Biochemist: The target is a putative sensory transduction regulator from Haloactinopolyspora alba: MDADYTVEGGDVYGRWEQGIFQFSDLGERDAEPVLQVHGTWELVLPEDAYPQAALFCNEWNAVNAWPKAYAQIEEVEHVVGIFGETTVDLTAAPTAEQVELVVSQGIGTALLLFDAAAEAFPDARAIE

The starting antibody Fv, numbered sequentially along each chain, is: VH: EVQLVESGGGLVQPGGSLRLSCAASGFTISNYNIHWVRQAPGKGLEWVGLIEVENGRTIYDPKFQDRATISADNSKNTAYLQMNSLRAEDTAVYYCAREFMYILKYWGQGTLVTVSS VL: DIQMTQSPSSLSASVGDRVTITCRASRDVLGMLNWYQQKPGKAPKVLIYYADRVLEGVPSRFSGSGSGTDYTLTISSLQPEDFATYYCLQGSQPPQTFGQGTKVEIK

Co-folded model of the target and the binder:
Amino acid sequence: MDADYTVEGGDVYGRWEQGIFQFSDLGERDAEPVLQVHGTWELVLPEDAYPQAALFCNEWNAVNAWPKAYAQIEEVEHVVGIFGETTVDLTAAPTAEQVELVVSQGIGTALLLFDAAAEAFPDARAIE
Amino acid sequence: EVQLVESGGGLVQPGGSLRLSCAASGFTISNYNIHWVRQAPGKGLEWVGLIEVENGRTIYDPKFQDRATISADNSKNTAYLQMNSLRAEDTAVYYCAREFMYILKYWGQGTLVTVSS
Amino acid sequence: DIQMTQSPSSLSASVGDRVTITCRASRDVLGMLNWYQQKPGKAPKVLIYYADRVLEGVPSRFSGSGSGTDYTLTISSLQPEDFATYYCLQGSQPPQTFGQGTKVEIK
């Protein structure tokens, strides 16, 4: 991957196999050196599937260290999204190589989450 | 139904200022990113900037950053674009758009700003 | 800033023709490339998102492809309602940037 994962004054977005990733330097807002890798599953569920999606994410979190999984209702479109998030404290001034590894793991583990979501919810669909 | 309606366009003298409104209905803007895009007559689309209404963060194309301000008023469910030091080349239709899953999916009809000497 | 070079700037085509429009980015936009259709006097409408996903309700004759810096919109069999201006937009890095547009006209 040749792309810079962060830019001054904004986040970077990229599309991977089943998801869209947002890379944020949260320290810009709070002077805290925090990096976030936020994955959005590109498929959605019907709004009434929220309890099942929330349970799926809870079970994921119970057995996996990464990413933090959560489900959220989108009120306008009446759909449920599934997300995977990795947040890293950079206070110890990690090396560029250590940061790259965390980013790679944040992407990779979220893609595994999305694979599991596709298996758990075979009726998930593209946005309308 | 999601709807965005721009207003506040019109004729302005060079050097003047203008505040455009983007009134939203069918959703609560505080949960979304609102973008401003403009189009000069007979020309292409040009991104101006956005506001993340939830946290108030704004991002601008650098060419507008010193004279544009994007804001929102949650009590009125409305986003705003303030433009100062207007020039003839700022003559354009100005659109607001709401992001959905990183896509500019919902657009208003636009409001025309004419900057005439 | 990422510059988007869209080509051609205009084309003339007949109903039934296959139409191909390209966008080249000055750097990798990581598949964050959307295609918009705009008819005179109207706001743009998104057709293709994330490079190759077709929005529901968009006719199947529209397709998108590409990765990295090179992206393509294809209309497999042009219809009368497809005469419009088409724009690509990269959403990978701010400022978001449009291509210059491609006007598709009836021959």

Structural biologist: Every structure and binding outcome here is predicted rather than measured.

Biochemist: What happens in round one, with light-chain Y49T in the framework and Y50N in CDR-L2?

Structural biologist: Predicted binding is reduced, so the starting design remains our baseline for comparison. Light-chain Tyr49 rests against target Ile127, a contact the shorter threonine loses. Asn50 keeps the tyrosine's contacts with target Arg15 and Ile20. Losing aromatic surface may be the cost, but either change could be responsible.

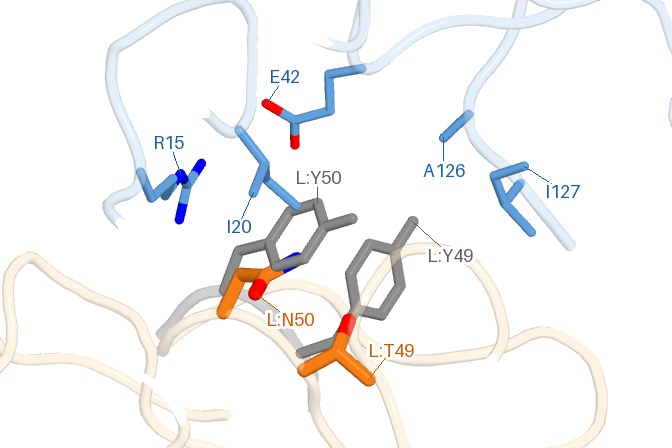
Light-chain Y49T and Y50N near target Arg15, Ile20 and Ile127, with old side chains gray, new ones orange and target residues blue. Only one of the repeated predictions is pictured each time, with dashes for its possible hydrogen bonds; only those that persist from model to model count as bonds in the text.

Biochemist: And light-chain V29L, in CDR-L1?

Structural biologist: Predicted binding is essentially unchanged, and valine stays. Both side chains only graze target Tyr13, so the extra carbon probably has little to contribute.

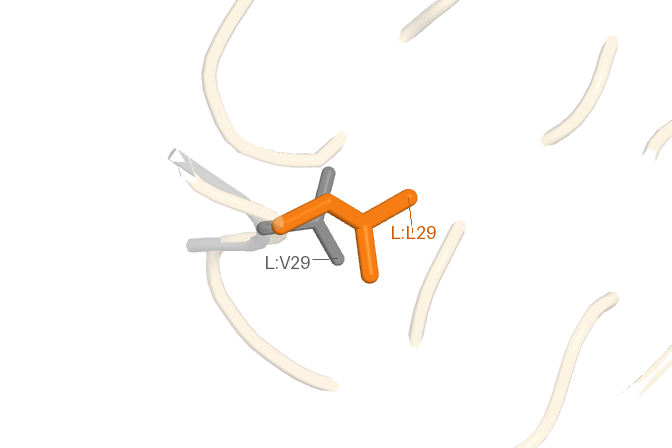
Light-chain V29L, with no target residue close enough to show.

Biochemist: What about reversing a charge in CDR-L2 with light-chain D52R?

Structural biologist: Computed binding holds about level, so the baseline keeps aspartate. A salt bridge with target Arg15 gives way to two neighboring positive charges. That should be unfavorable, and the contacts don't explain why it is tolerated.

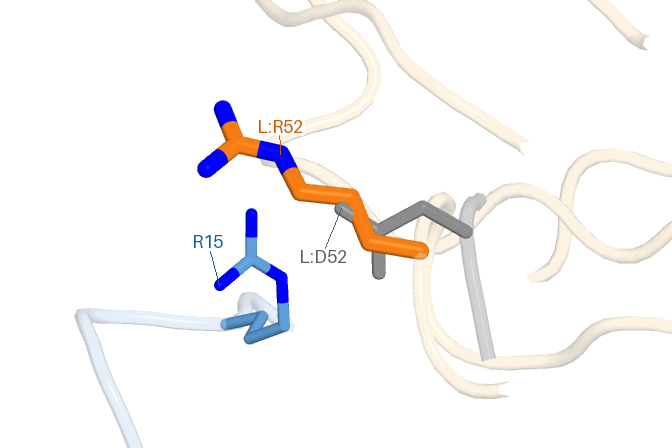
Light-chain D52R beside target Arg15.

Biochemist: How does light-chain Y50R fare in the same loop?

Structural biologist: Predicted affinity falls sharply, and the change is dropped. Arginine keeps the backbone hydrogen bond to target Arg15 and still touches target Ile20, but no longer lies against Arg15. An aromatic ring plausibly suits that positive side chain much better than another positive charge does.

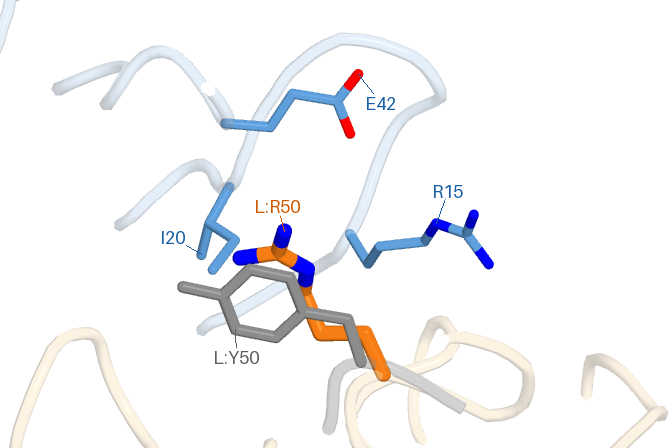
Light-chain Y50R with target Arg15, Ile20 and Glu42.

Biochemist: Round five combines heavy-chain F100L and Y102F, in CDR-H3, with light-chain L30G, in CDR-L1. What results?

Structural biologist: Computed binding goes down a long way, and none is kept. Heavy-chain Leu100 still reaches target Ile127 but loses Glu74 and Glu77. Without its hydroxyl, heavy-chain residue 102 cannot hydrogen-bond to target Gln22 and Thr40, and it also leaves Tyr13 and Ile20. Light-chain Gly30 gives up leucine's packing on target Met1, Ala3 and Gly14. These losses can't be weighed separately here.

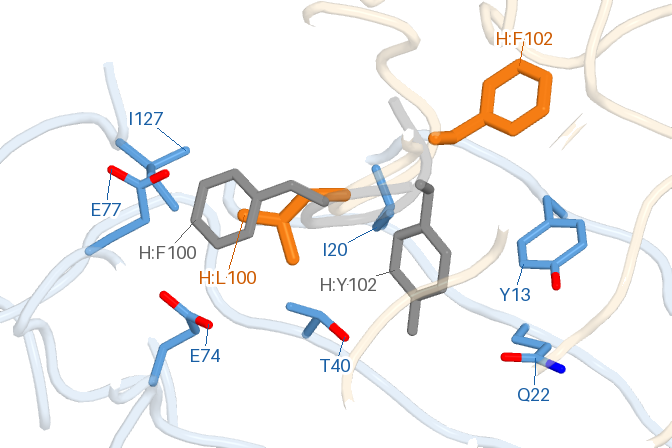
Heavy-chain F100L and Y102F among target Tyr13, Gln22, Thr40, Glu74 and Ile127.

Biochemist: Suppose light-chain L30G comes instead with light-chain P94Y, in CDR-L3, and heavy-chain T28P, in CDR-H1?

Structural biologist: Predicted affinity hardly moves, and the baseline stands. Light-chain Gly30 again loses packing but retains its backbone hydrogen bond with target Arg15. Light-chain Tyr94 trades target Val7 and Gly10 for Asp11 and Tyr13, hydrogen-bonding to the latter, which may compensate. Heavy-chain residue 28 remains peripheral.

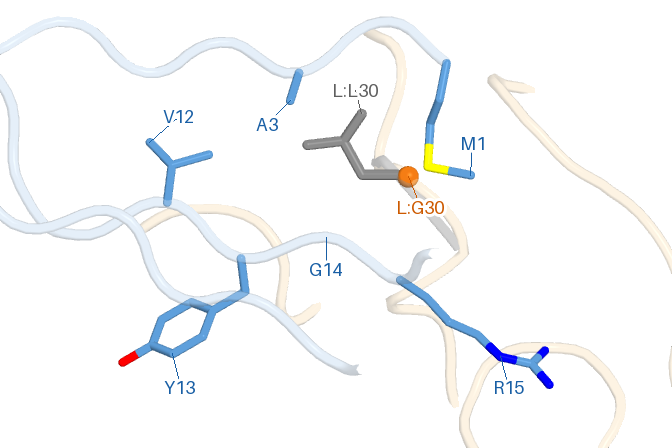
Light-chain L30G near target Met1, Ala3, Gly14 and Arg15.

Biochemist: What do heavy-chain T28S and light-chain G91S do?

Structural biologist: They leave predicted binding about the same, and neither is adopted. Heavy-chain residue 28 loses a marginal contact with target Glu75, while light-chain residue 91, in CDR-L3, just brushes target Tyr13 either way.

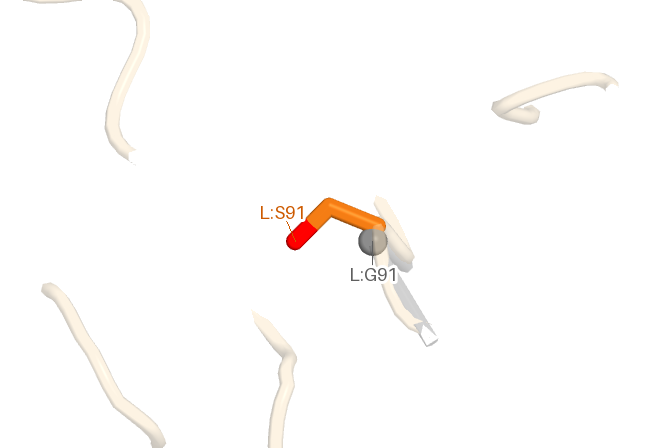
Light-chain G91S, with no target residue near enough to draw.

Biochemist: And light-chain M32F, R53K and G91K, one in each CDR?

Structural biologist: Predicted affinity falls, so all are discarded. Light-chain Met32 fits against target Tyr13, Gly14, Arg15 and Ile20, and the stiffer phenylalanine loses Arg15. Lys53 preserves the salt bridge to target Glu42, while Lys91 now meets target Tyr13. Crowding around that tyrosine is possible, but no single cause is isolated.

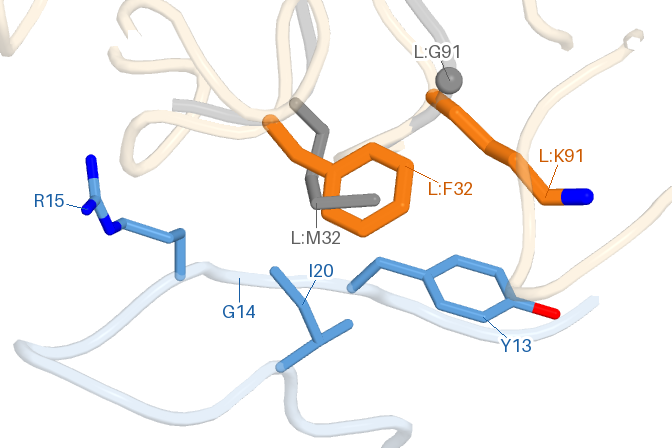
Light-chain M32F and G91K with target Tyr13, Gly14, Arg15 and Ile20.

Biochemist: Round nine returns to CDR-H3 with heavy-chain M101R and Y102H. How does that compare?

Structural biologist: Predicted binding is improved, making this the new baseline. Where methionine touches target Glu42 and Ile127, heavy-chain Arg101 lies against target Thr40, hydrogen-bonds to the Trp41 backbone and forms a salt bridge with Glu74. A long, positive side chain seems well suited to this acidic region. There are losses too: heavy-chain His102 keeps only target Tyr13, heavy-chain Tyr32 releases target Glu74, and heavy-chain Lys105 loses its salt bridge with target Glu77.

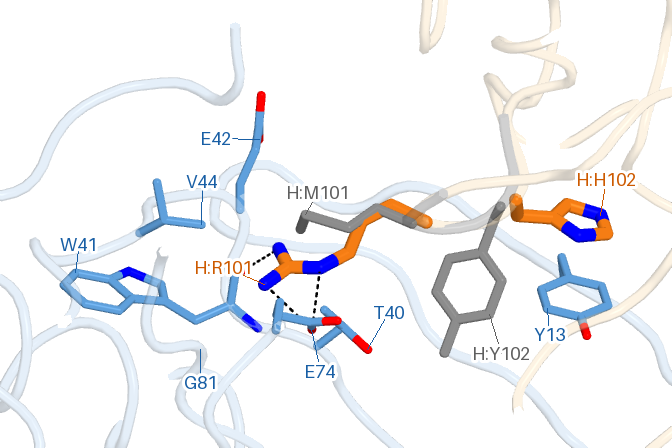
Heavy-chain M101R and Y102H near target Tyr13, Thr40, Trp41 and Glu74.

Biochemist: From there, what about heavy-chain I103F, also in CDR-H3, with light-chain R53H?

Structural biologist: Computed binding goes down, and the pair is set aside. Light-chain Arg53's salt bridge and packing with target Glu42 become just a hydrogen bond from the shorter, mostly neutral histidine. That may explain it, though heavy-chain Phe103, which loses isoleucine's faint contact with target Ile127, could contribute.

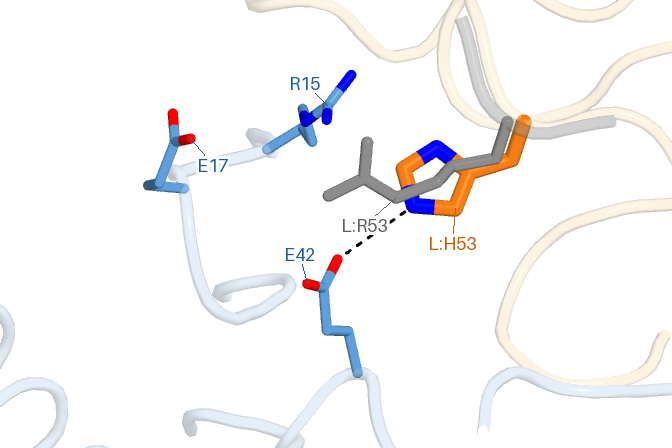
Light-chain R53H beside target Arg15, Glu17 and Glu42.

Biochemist: What does heavy-chain F100Y do alone?

Structural biologist: Predicted affinity rises, and tyrosine joins the baseline. The ring still sits against target Glu74, Glu77 and Ile127, and now there is a hydrogen bond to Glu74. The hydroxyl likely helps by giving that carboxylate a partner without sacrificing the ring's packing.

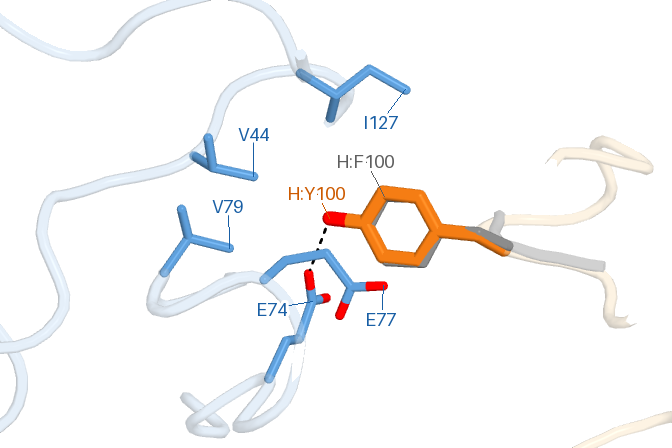
Heavy-chain F100Y with target Glu74, Glu77 and Ile127.

Biochemist: Round twelve brings heavy-chain Y100L and R101M with light-chain S92V, in CDR-L3. What follows?

Structural biologist: Predicted binding is greatly reduced, so the baseline holds. Both heavy-chain positions lose target Glu74, and residue 101 also loses target Thr40 and Trp41. Light-chain Val92 keeps the backbone pairing with target Tyr13 and touches Tyr5, but lacks serine's side-chain hydrogen bond. Stripping out these polar groups together probably explains the drop.

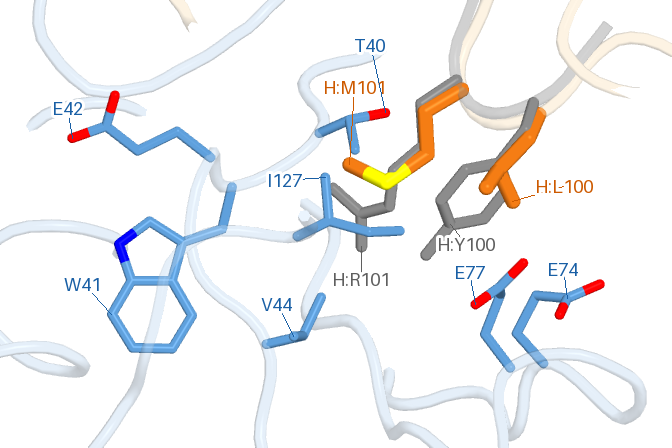
Heavy-chain Y100L and R101M among target Thr40, Trp41, Glu74 and Ile127.

Biochemist: And heavy-chain R101M by itself?

Structural biologist: Computed binding goes down, so arginine stays, with its value now isolated. Methionine returns to target Glu42 and Ile127, giving up the Glu74 salt bridge and Trp41 hydrogen bond. Heavy-chain Tyr32 regains target Glu74, but heavy-chain Tyr100 loses its hydrogen bond there, suggesting that arginine also helps position the glutamate.

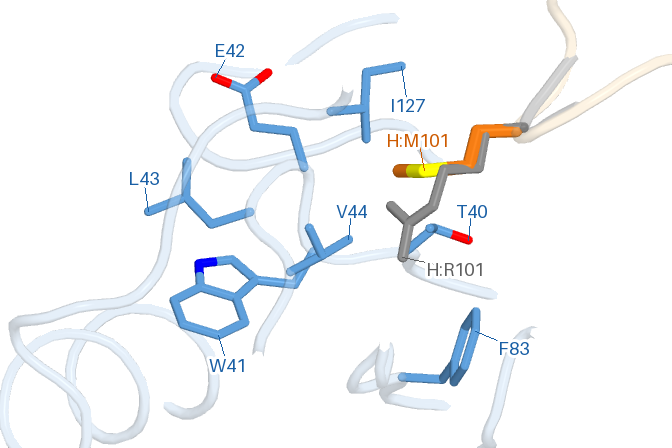
Heavy-chain R101M near target Thr40, Trp41, Glu42 and Ile127.

Biochemist: How about light-chain S92Q?

Structural biologist: Predicted binding is effectively unchanged, and serine remains. Both residues hydrogen-bond to the backbone of target Tyr13 through main chain and side chain, so glutamine appears to do the same job.

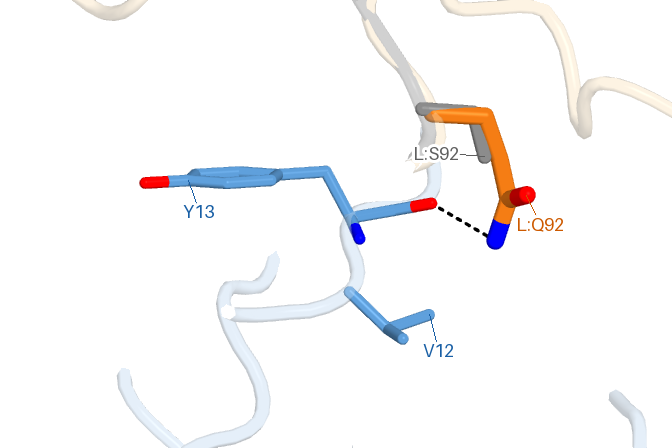
Light-chain S92Q beside target Val12 and Tyr13.

Biochemist: What comes of light-chain L30K, Y50R and S92P together?

Structural biologist: Predicted affinity falls steeply, and none carries forward. Light-chain Lys30 touches target Asp4 but loses the backbone pairing with Arg15. Pro92, which has no amide hydrogen, loses the pairing with target Tyr13. Arg50 gains a salt bridge to target Glu42 but sits near positive Arg15. Y50R is already damaging alone in round four, and loosening the hold on this target strand may add to that.

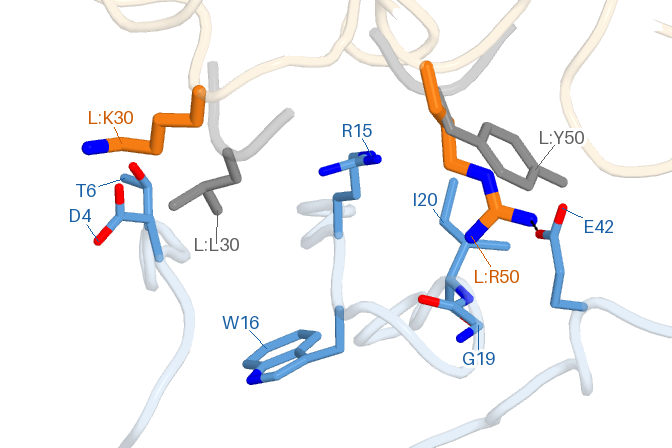
Light-chain L30K and Y50R with target Asp4, Arg15, Ile20 and Glu42.

Biochemist: And heavy-chain F27H, in CDR-H1, with light-chain L30W and S92Q?

Structural biologist: Computed binding goes up, and all three enter the baseline. Light-chain Trp30 keeps leucine's contacts with target Tyr5, Gly14 and the Arg15 backbone, while its broad ring adds Asp4, Val12 and Phe23. Heavy-chain His27 settles against target Val76, which phenylalanine only skims in the preceding baseline. Light-chain Gln92 retains just the backbone pairing with target Tyr13. Since S92Q alone is neutral, the other changes are likelier contributors, though their shares are unknown.

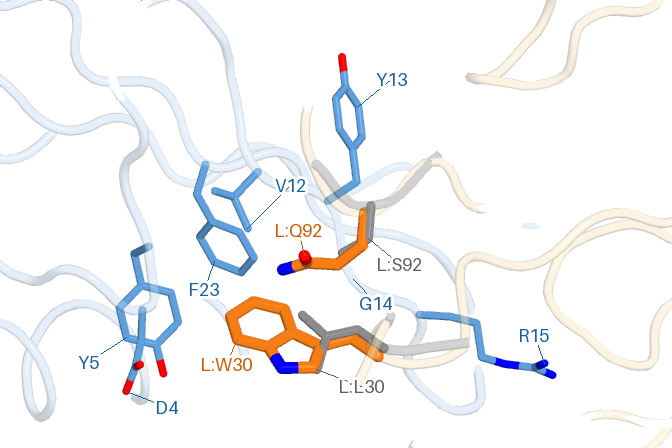
Light-chain L30W and S92Q among target Asp4, Tyr5, Val12, Tyr13 and Phe23.

Biochemist: Which design is best overall?

Structural biologist: That one, with predicted binding greatly improved over the start and a confidently modelled interface. It carries heavy-chain F27H, F100Y, M101R and Y102H, plus light-chain L30W and S92Q: VH: EVQLVESGGGLVQPGGSLRLSCAASGHTISNYNIHWVRQAPGKGLEWVGLIEVENGRTIYDPKFQDRATISADNSKNTAYLQMNSLRAEDTAVYYCAREYRHILKYWGQGTLVTVSS VL: DIQMTQSPSSLSASVGDRVTITCRASRDVWGMLNWYQQKPGKAPKVLIYYADRVLEGVPSRFSGSGSGTDYTLTISSLQPEDFATYYCLQGQQPPQTFGQGTKVEIK

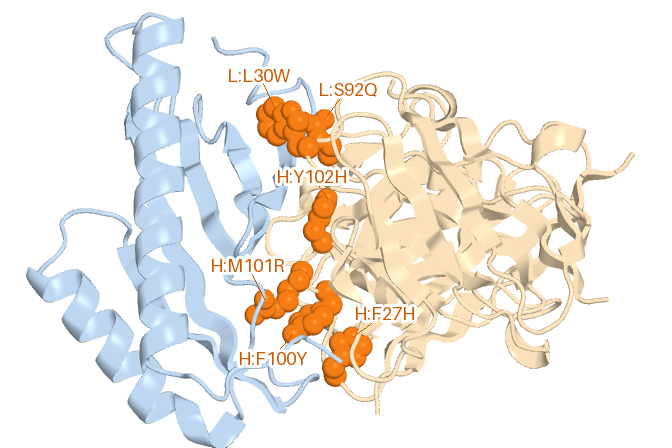
The final complex, with the target pale blue, the binder pale orange and side chains that differ from the start as orange spheres.

Biochemist: So what does this target want from a binder?

Structural biologist: The predictions most clearly favor heavy-chain Tyr100 and Arg101, a hydrogen-bonding ring and a long positive side chain converging on target Glu74. They also favor light-chain Tyr50 against target Arg15 and Ile20, where arginine should be avoided.

Less directly, the combined changes favor a large aromatic at light-chain 30, flexible methionine at 32, tyrosine at 49 and a positive charge at 53 facing target Glu42, along with heavy-chain His27 against target Val76. They argue against leucine at heavy-chain 100, a ring without a polar group at heavy-chain 102, and anything that breaks the light-chain backbone pairing with target Tyr13 and Arg15.